The target is a RelE family toxin from Abiotrophia: MTYSYEFTQKAEEDLEVILDYLTKELKNQQAAKKFLDALHECLKNLLVFPESGERVRNPYLPALGIRRKIIGHYIIYYAPYPKERKLRIIRLGHGLQDQAHLFMDLKSH

The starting binder is a nanobody, numbered sequentially rather than by an antibody scheme: QVQLVESGGGMVQPGGSLRLSCAASGFIVSFYNMAWVRRAPGKGPEWVSTIIFNGDKTYYADSVKGRFTISRDNAKNTLYLQMNSLKPEDTALYYCARLRFSDDVRSVDSVDYWGQGTQVTVSS

Structure prediction before any mutation:
Amino acid sequence: MTYSYEFTQKAEEDLEVILDYLTKELKNQQAAKKFLDALHECLKNLLVFPESGERVRNPYLPALGIRRKIIGHYIIYYAPYPKERKLRIIRLGHGLQDQAHLFMDLKSH
Amino acid sequence: QVQLVESGGGMVQPGGSLRLSCAASGFIVSFYNMAWVRRAPGKGPEWVSTIIFNGDKTYYADSVKGRFTISRDNAKNTLYLQMNSLKPEDTALYYCARLRFSDDVRSVDSVDYWGQGTQVTVSS
């Protein structure tokens, strides 16, 4: 029995920012395609092994069970919801970003 | 800003063919799951076909399998629907749609942007 996934609005915005950067600022459509292929493969693996990502430990995070996976220079942050058999993709960020900043808006919504 | 503009509709006799086009702007078509949705007279929207963003997988509603082919041209940023062996029940307004990132790719529930549609009428 496999999970399904969905992106939050913030995660969709993060993804578009990454794609715009790669295609418009770096003018590297091939890098954008490689990133999307890697993201797709990562999501496929997470649907089979939803708890395989590293747990995120940050005092600013609620008890959402947020986990992360590295995709090249980027990190995908997600939460598995076993009762619904869903993965919720929370944010996408660069590997050196402050995680507390990425998650502040989650508590207000 | 995201825009989707459909064209290629018209009147055709049963058994005929049409090719619908959808010109996309404001985003790169090959980065998104894209779909065709139709609305027949007096009915709600019906999902028709989806192409997955990397182009490896296509899906079709049972009512159109074997007759319709979804495709895209990445250089033109354009989505297509080749419709063969048309039947009167295919008469509808056909919409190009972009889907949210989700594995629910075979329904209208994942649509985040719609075009204005192009009319297909199949009658003798």
């Amino acid at each position: 029995m496999t999970y399904s996934y969905e992106f939050t609005q913030k995660a969709e915005e993060d993804l578009e920012v990454i794609l715009d950067y790669l295609t418009k600022e770096l003018k590297n459509q091939q890098a954008a395609k490689k990133f999307l292929d890697a993201l797709h493969e990562c999501l496929k693996n997470l649907l089979v092994f939803p708890e395989s990502g590293e747990r995120v430990r940050n005092p600013y995070l609620p008890a959402l069970g947020i986990r992360r996976k590295i995709i090249g220079h980027y990190i995908i942050y997600y939460a598995p919801y076993p009762k619904e058999r869903k993965l919720r993709i929370i944010r996408l960020g660069h590997g050196l970003q402050d995680q507390a900043h990425l998650f502040m808006d989650l508590k207000s919504h | 800003q995201v825009q989707l503009v459909e064209s290629g509709g018209g009147m055709v006799q049963p058994g005929g063919s049409l090719r619908l086009s959808c010109a996309a702007s404001g985003f790169i078509v090959s980065f998104y799951n894209m779909a065709w949705v139709r609305r027949a007279p007096g009915k709600g929207p019906e999902w028709v076909s989806t192409i997955i963003f990397n182009g490896d997988k296509t899906y079709y509603a049972d009512s159109v399998k074997g007759r319709f082919t979804i495709s895209r041209d990445n250089a033109k940023n354009t989505l297509y629907l080749q419709m063969n062996s048309l039947k009167p029940e295919d008469t509808a307004l056909y919409y190009c749609a972009r889907l949210r990132f989700s594995d629910d790719v075979r329904s209208v529930d994942s649509v985040d942007y719609w075009g204005q549609g192009t009319q297909v009428t199949v009658s003798s």

The site spans target helices and a strand running from S4 to F7. On the helices, binder I28 and F31 (CDR1) and F53 (CDR2) together cover target L19, T23, A32, L36 and H40, while binder Y32 hydrogen-bonds to target E16. In CDR3, R98 forms a salt bridge with target E16, R100 and D112 lie near target E12, F101 touches target F7 and L15, and D103 rests on target S4 and Y5.

All structures and outcomes here are computed, not measured. Each round changes the best design so far, called the reference.

Does I28L+F31I+F101T+D103M bind better or worse than the reference? Far worse, by prediction. The variant cannot be placed reliably, so its contacts are unknown. Losing two rings that cover hydrophobic target surface is a plausible cause.

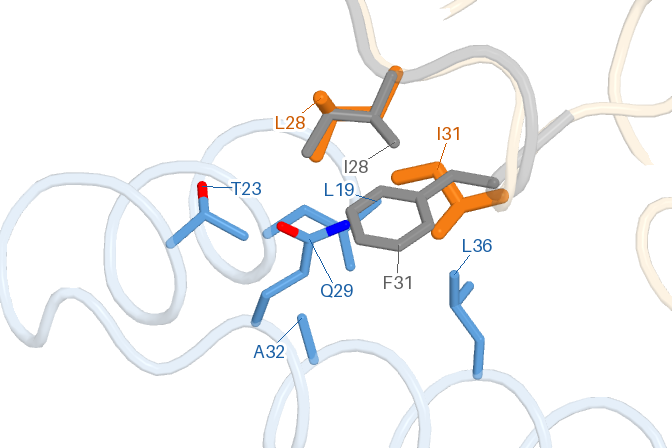
F31I and I28L, overlaid on the reference pose near target L19, T23 and L36, with old side chains gray, new ones orange and target residues blue. Each close-up shows one of several predicted models, with close polar atoms joined by dashes; some don't hold up in repeat predictions, and the text doesn't count them.

Does I28H+F31M+F101Y+D103Y hold the target more firmly? No, predicted binding is much weaker. The same four positions change, and again no dependable complex emerges. Keeping an aromatic ring at binder 101 is not enough in this combination.

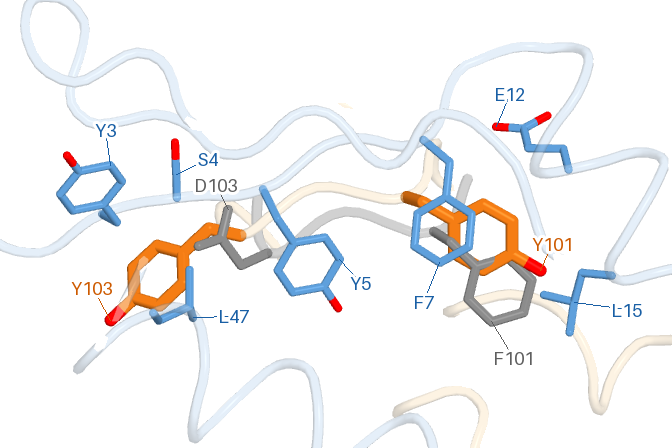
F101Y and D103Y beside target Y5, F7 and L15.

Would binding be better or worse after F31Y+R98N+F101V? Much worse, the prediction says. The binder's position is uncertain, but asparagine cannot keep the salt bridge to target E16, and valine offers target F7 and L15 less surface.

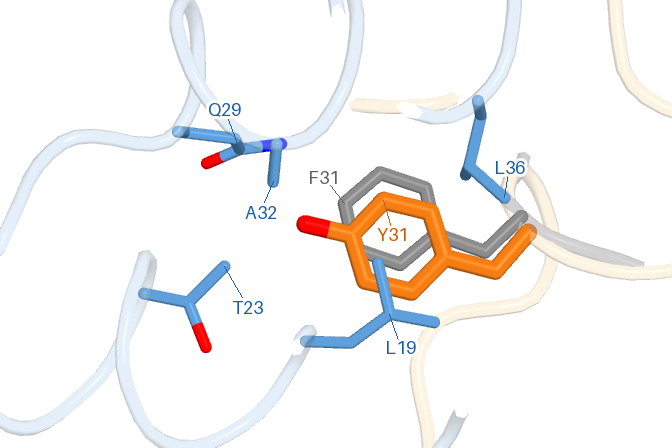
F31Y, overlaid on the reference pose near target L19, A32 and L36.

Is Y32H+F53Y+S102W+D103V bad news for binding? Yes, modelled binding suffers. The changes alter a hydrogen-bond partner of target E16 and put a bulky ring where serine grazes target Y5. Without a trustworthy structure, the cause stays open.

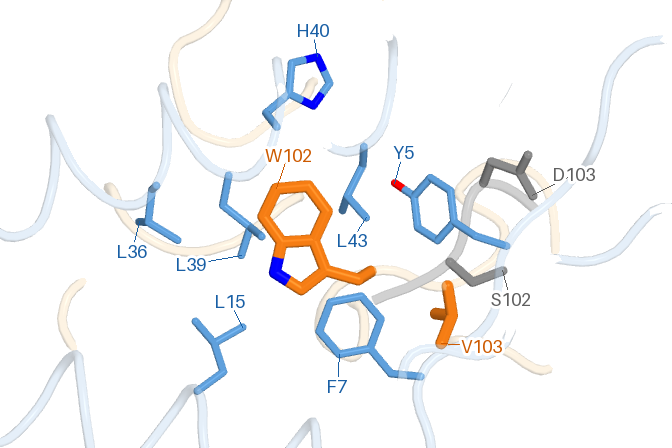
S102W and D103V with target Y5, F7 and H40.

Does F53S+F101S+D103G improve or weaken binding? Predicted binding drops steeply, and no clear arrangement emerges. The small replacements probably give up packing on both the target's helices and its strand.

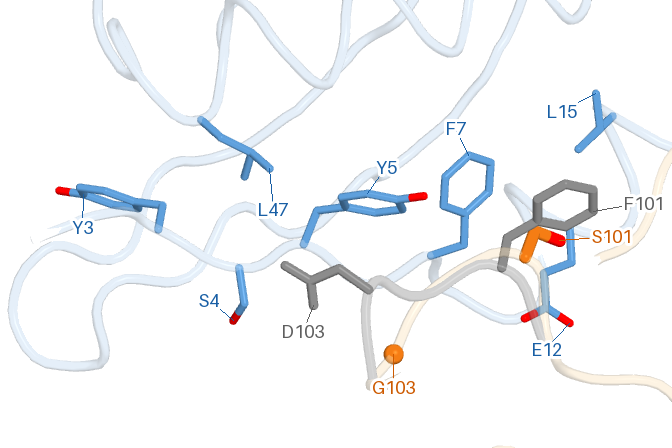
F101S and D103G, overlaid on the reference pose near target S4, Y5 and F7.

Does F31L+S102T+D103T leave the target bound more firmly? Yes, more firmly by prediction, and this becomes the reference. Binder T102 hydrogen-bonds to the backbone of target Y5, which serine only brushes, and T103 keeps the packing on target S4 and Y5. Threonine favors extended backbones, which may suit a loop lying along a strand. Binder L31 keeps target A32 and L36 but releases L19 and T23, while binder Y32 picks up L19.

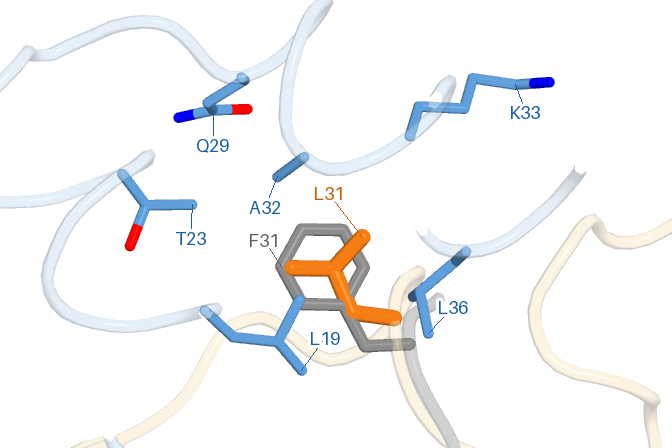
F31L among target L19, T23, A32 and L36.

Would the binder do better or worse with Y32H+R100H+F101M+T103Y? It is expected to do far worse, and it cannot be placed with confidence. In the reference, binder R100 forms a salt bridge with target E12, and binder F101 touches target F7, L15 and L36. Histidine and methionine may be poor substitutes there.

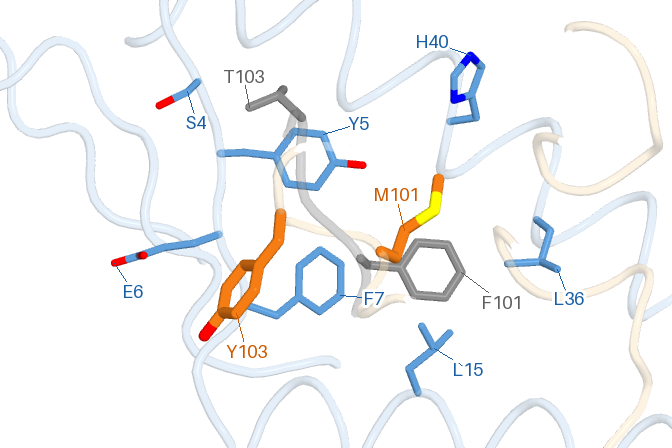
F101M and T103Y, overlaid on the reference pose near target Y5, F7 and L15.

Is I28D+S30N+F53Y+F101W bad news? No, good news: predicted binding rises, and all four changes join the reference. Binder W101 keeps the phenylalanine's contacts, adds packing on target E12, and hydrogen-bonds through its backbone to E12 and to the backbone of target F7. Binder Y53 stays on target L36, and its new hydroxyl can explain a hydrogen bond to target D37.

Binder D28 trades packing on target T23 and Q29 for a hydrogen bond to Q29, which binder N30 also grazes. The bond from binder Y32 to target E16 is lost, but the combined gains seem to outweigh it.

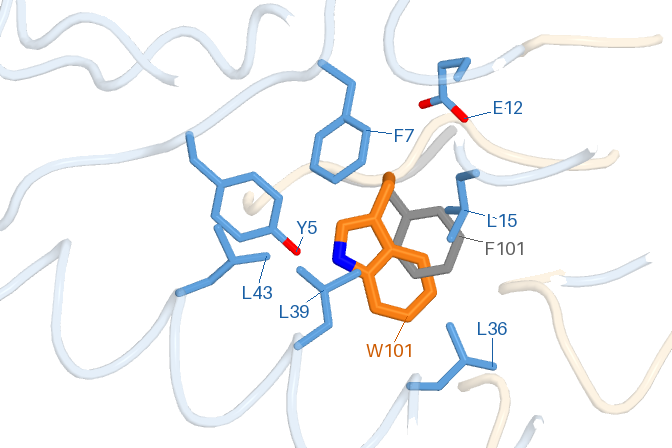
F101W among target F7, E12, L15 and L36.

Does N54L+R100S+T102L bind better or worse than the reference? Far worse, as modelled, with no reliable structure to inspect. Binder N54 and R100 only skim target K33 and E12, respectively. Leucine at 102 may forfeit threonine's bond to the target's Y5 backbone, though losing arginine's charge could also matter.

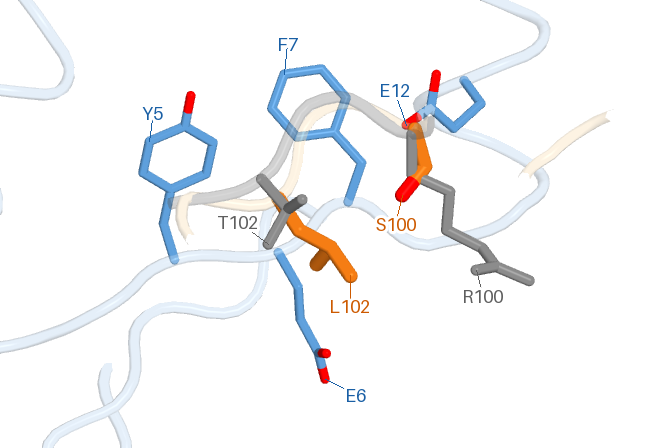
T102L and R100S, overlaid on the reference pose near target Y5, E6 and E12.

Does Y32I+N54L+R98S+R100F tighten the hold? No, the predicted hold is far looser, and the binder's placement is unresolved. Two arginines disappear beside the acidic target E12 and E16, taking the E16 salt bridge with them, so poorer charge pairing is a likely contributor.

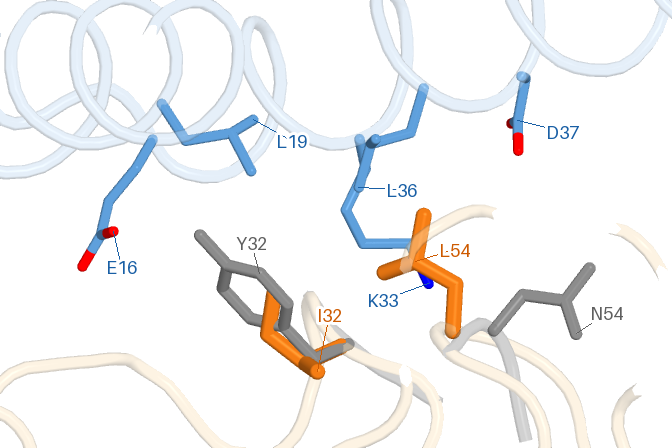
N54L and Y32I, overlaid on the reference pose near target E16, L19 and K33.

Would binding be better or worse after K57E+R106Q+D112A? Far better, by prediction, and this becomes the reference. Alanine at binder 112 removes a negative charge close to target E12, plausibly easing repulsion. Binder 57 and 106 have no lasting target contact before or after, so contacts do not explain any part they play. Elsewhere, the backbone of binder G26 gains a hydrogen bond to target K24.

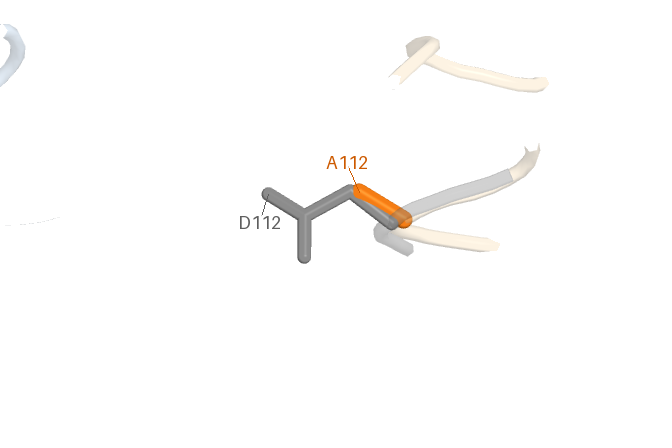
D112A, with no target residue close enough to draw.

Does L31K+Y32F+Y53F spell trouble? Yes, computed binding falls. Binder F53 still covers target L36 and H40 but, lacking a hydroxyl, loses the bonds to target D37 and the L36 backbone. Binder K31 leaves target A32 and bonds to target Q29, while binder D28 and G26 lose their hydrogen bonds. Extra packing by binder F32 and W101 apparently does not compensate.

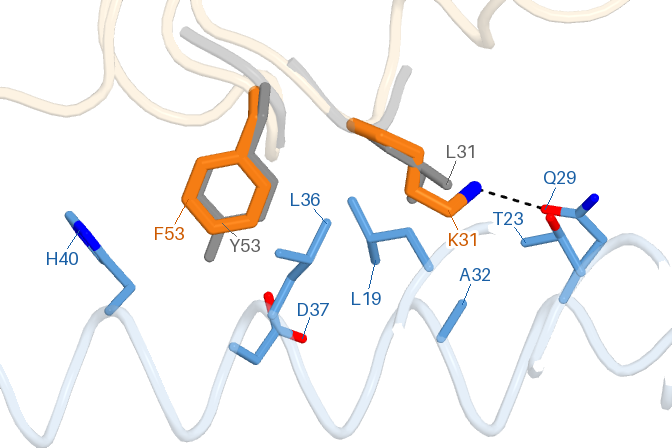
L31K and Y53F with target Q29, L36, D37 and H40.

Is R98E+R100K+T102I a stronger or weaker binder than the reference? Much weaker, by prediction. Binder E98 puts a like charge beside target E16 in place of a salt bridge. Binder I102 leans on target E6 instead of bonding to the Y5 backbone, while binder K100, like arginine, hardly reaches target E12. The bond to target K24 and packing on target L47 also go.

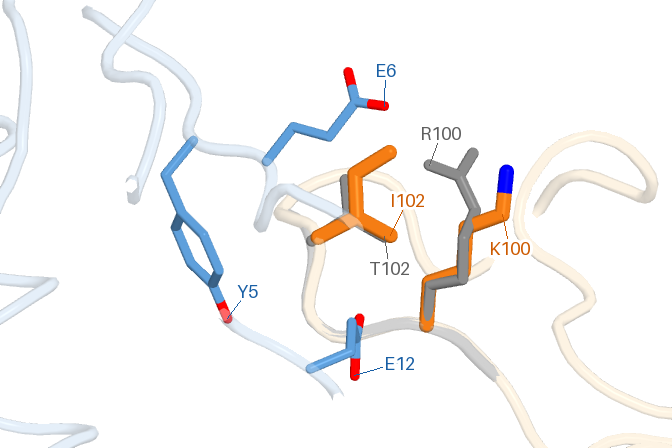
T102I and R100K beside target Y5, E6 and E12.

Does G26T+Y53H+T103V grip the target more firmly? No, the modelled grip is far weaker. Binder T26 keeps the backbone bond to target K24, but binder H53 retains only the tyrosine's packing, perhaps being too short for its hydrogen bonds. Binder V103 resembles threonine without the hydroxyl, and it loses the bonds to target Y5 and contact with target L47. Binder W101 also loses its backbone bond to target F7, suggesting that the strand pairing loosens.

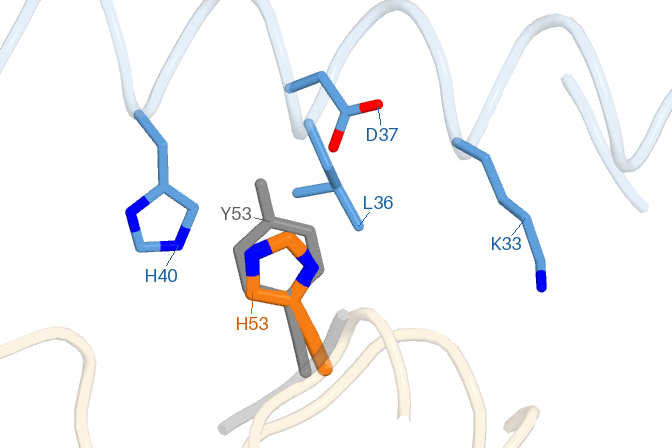
Y53H beside target L36, D37 and H40.

Would N30S+W101F+Q106G help or hurt? It is predicted to hurt. Binder F101 still touches target F7, L15 and L36, but loses packing on target E12 and the backbone bond to F7. Binder S30 makes only glancing contacts and G106 no steady ones, so the smaller ring is a reasonable suspect. The bond to target K24 is lost too.

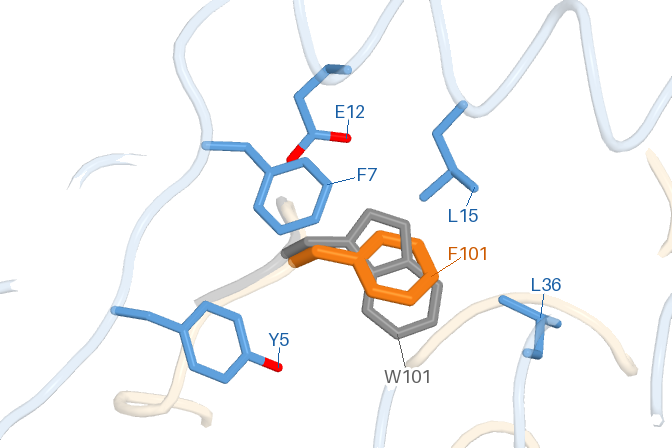
W101F among target F7, E12, L15 and L36.

Is W101F+T102S+T103D bad news for binding? Yes, predicted binding suffers greatly. With these starting residues restored, binder F101 shifts its packing toward target L39 and L43 and loses the backbone bond to target F7. Binder S102 merely brushes target Y5. Binder D103 still bonds to Y5 but loses the backbone pairing and contact with target L47, and the bond to target K24 again disappears.

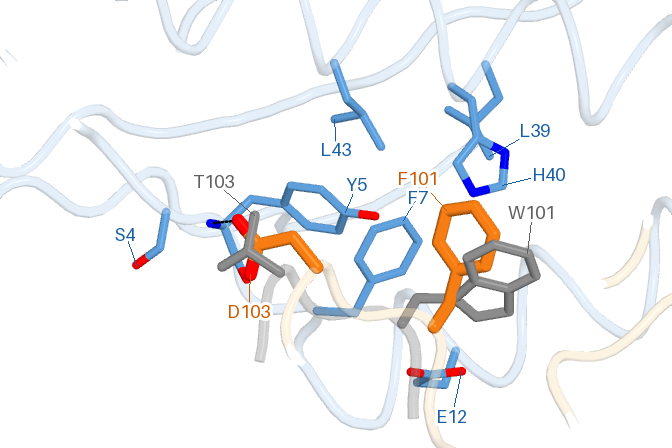
W101F and T103D with target Y5, F7, L39 and L43.

The best design comes from the K57E+R106Q+D112A round and also carries I28D+S30N+F31L+F53Y+F101W+S102T+D103T. Its interface is confidently modelled, and it is predicted to bind far better than the start: QVQLVESGGGMVQPGGSLRLSCAASGFDVNLYNMAWVRRAPGKGPEWVSTIIYNGDETYYADSVKGRFTISRDNAKNTLYLQMNSLKPEDTALYYCARLRWTTDVQSVDSVAYWGQGTQVTVSS

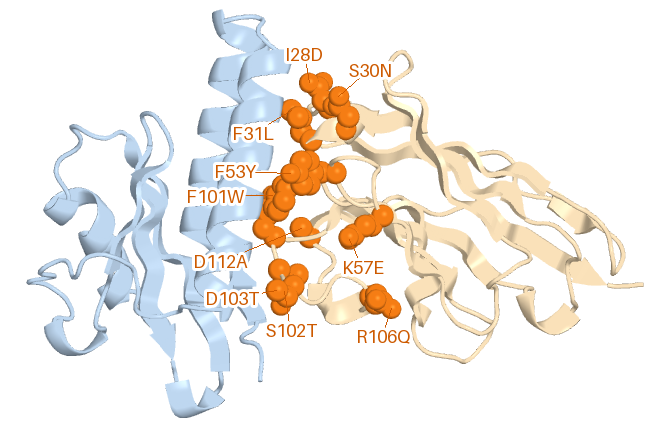
The final complex, with the target pale blue, the binder pale orange and side chains that differ from the start as orange spheres.

The predictions favor a binder whose CDR3 pairs with the target strand: a large aromatic, W101, against target F7, L15 and L36, followed by threonines at 102 and 103 bonding to the target's Y5 backbone. On the helices, they favor binder Y53, which both packs and reaches target D37, and a positive R98 opposite target E16. Binder L31 and Y32 cover the hydrophobic target L19, A32 and L36, while binder D28 and the G26 backbone add hydrogen bonds to target Q29 and K24.

They disfavor acidic side chains at binder 98 and 112, small residues at 101, and loss of the hydroxyls at 53, 102 and 103. Because every round combines several changes, each of these single-position preferences is an inference.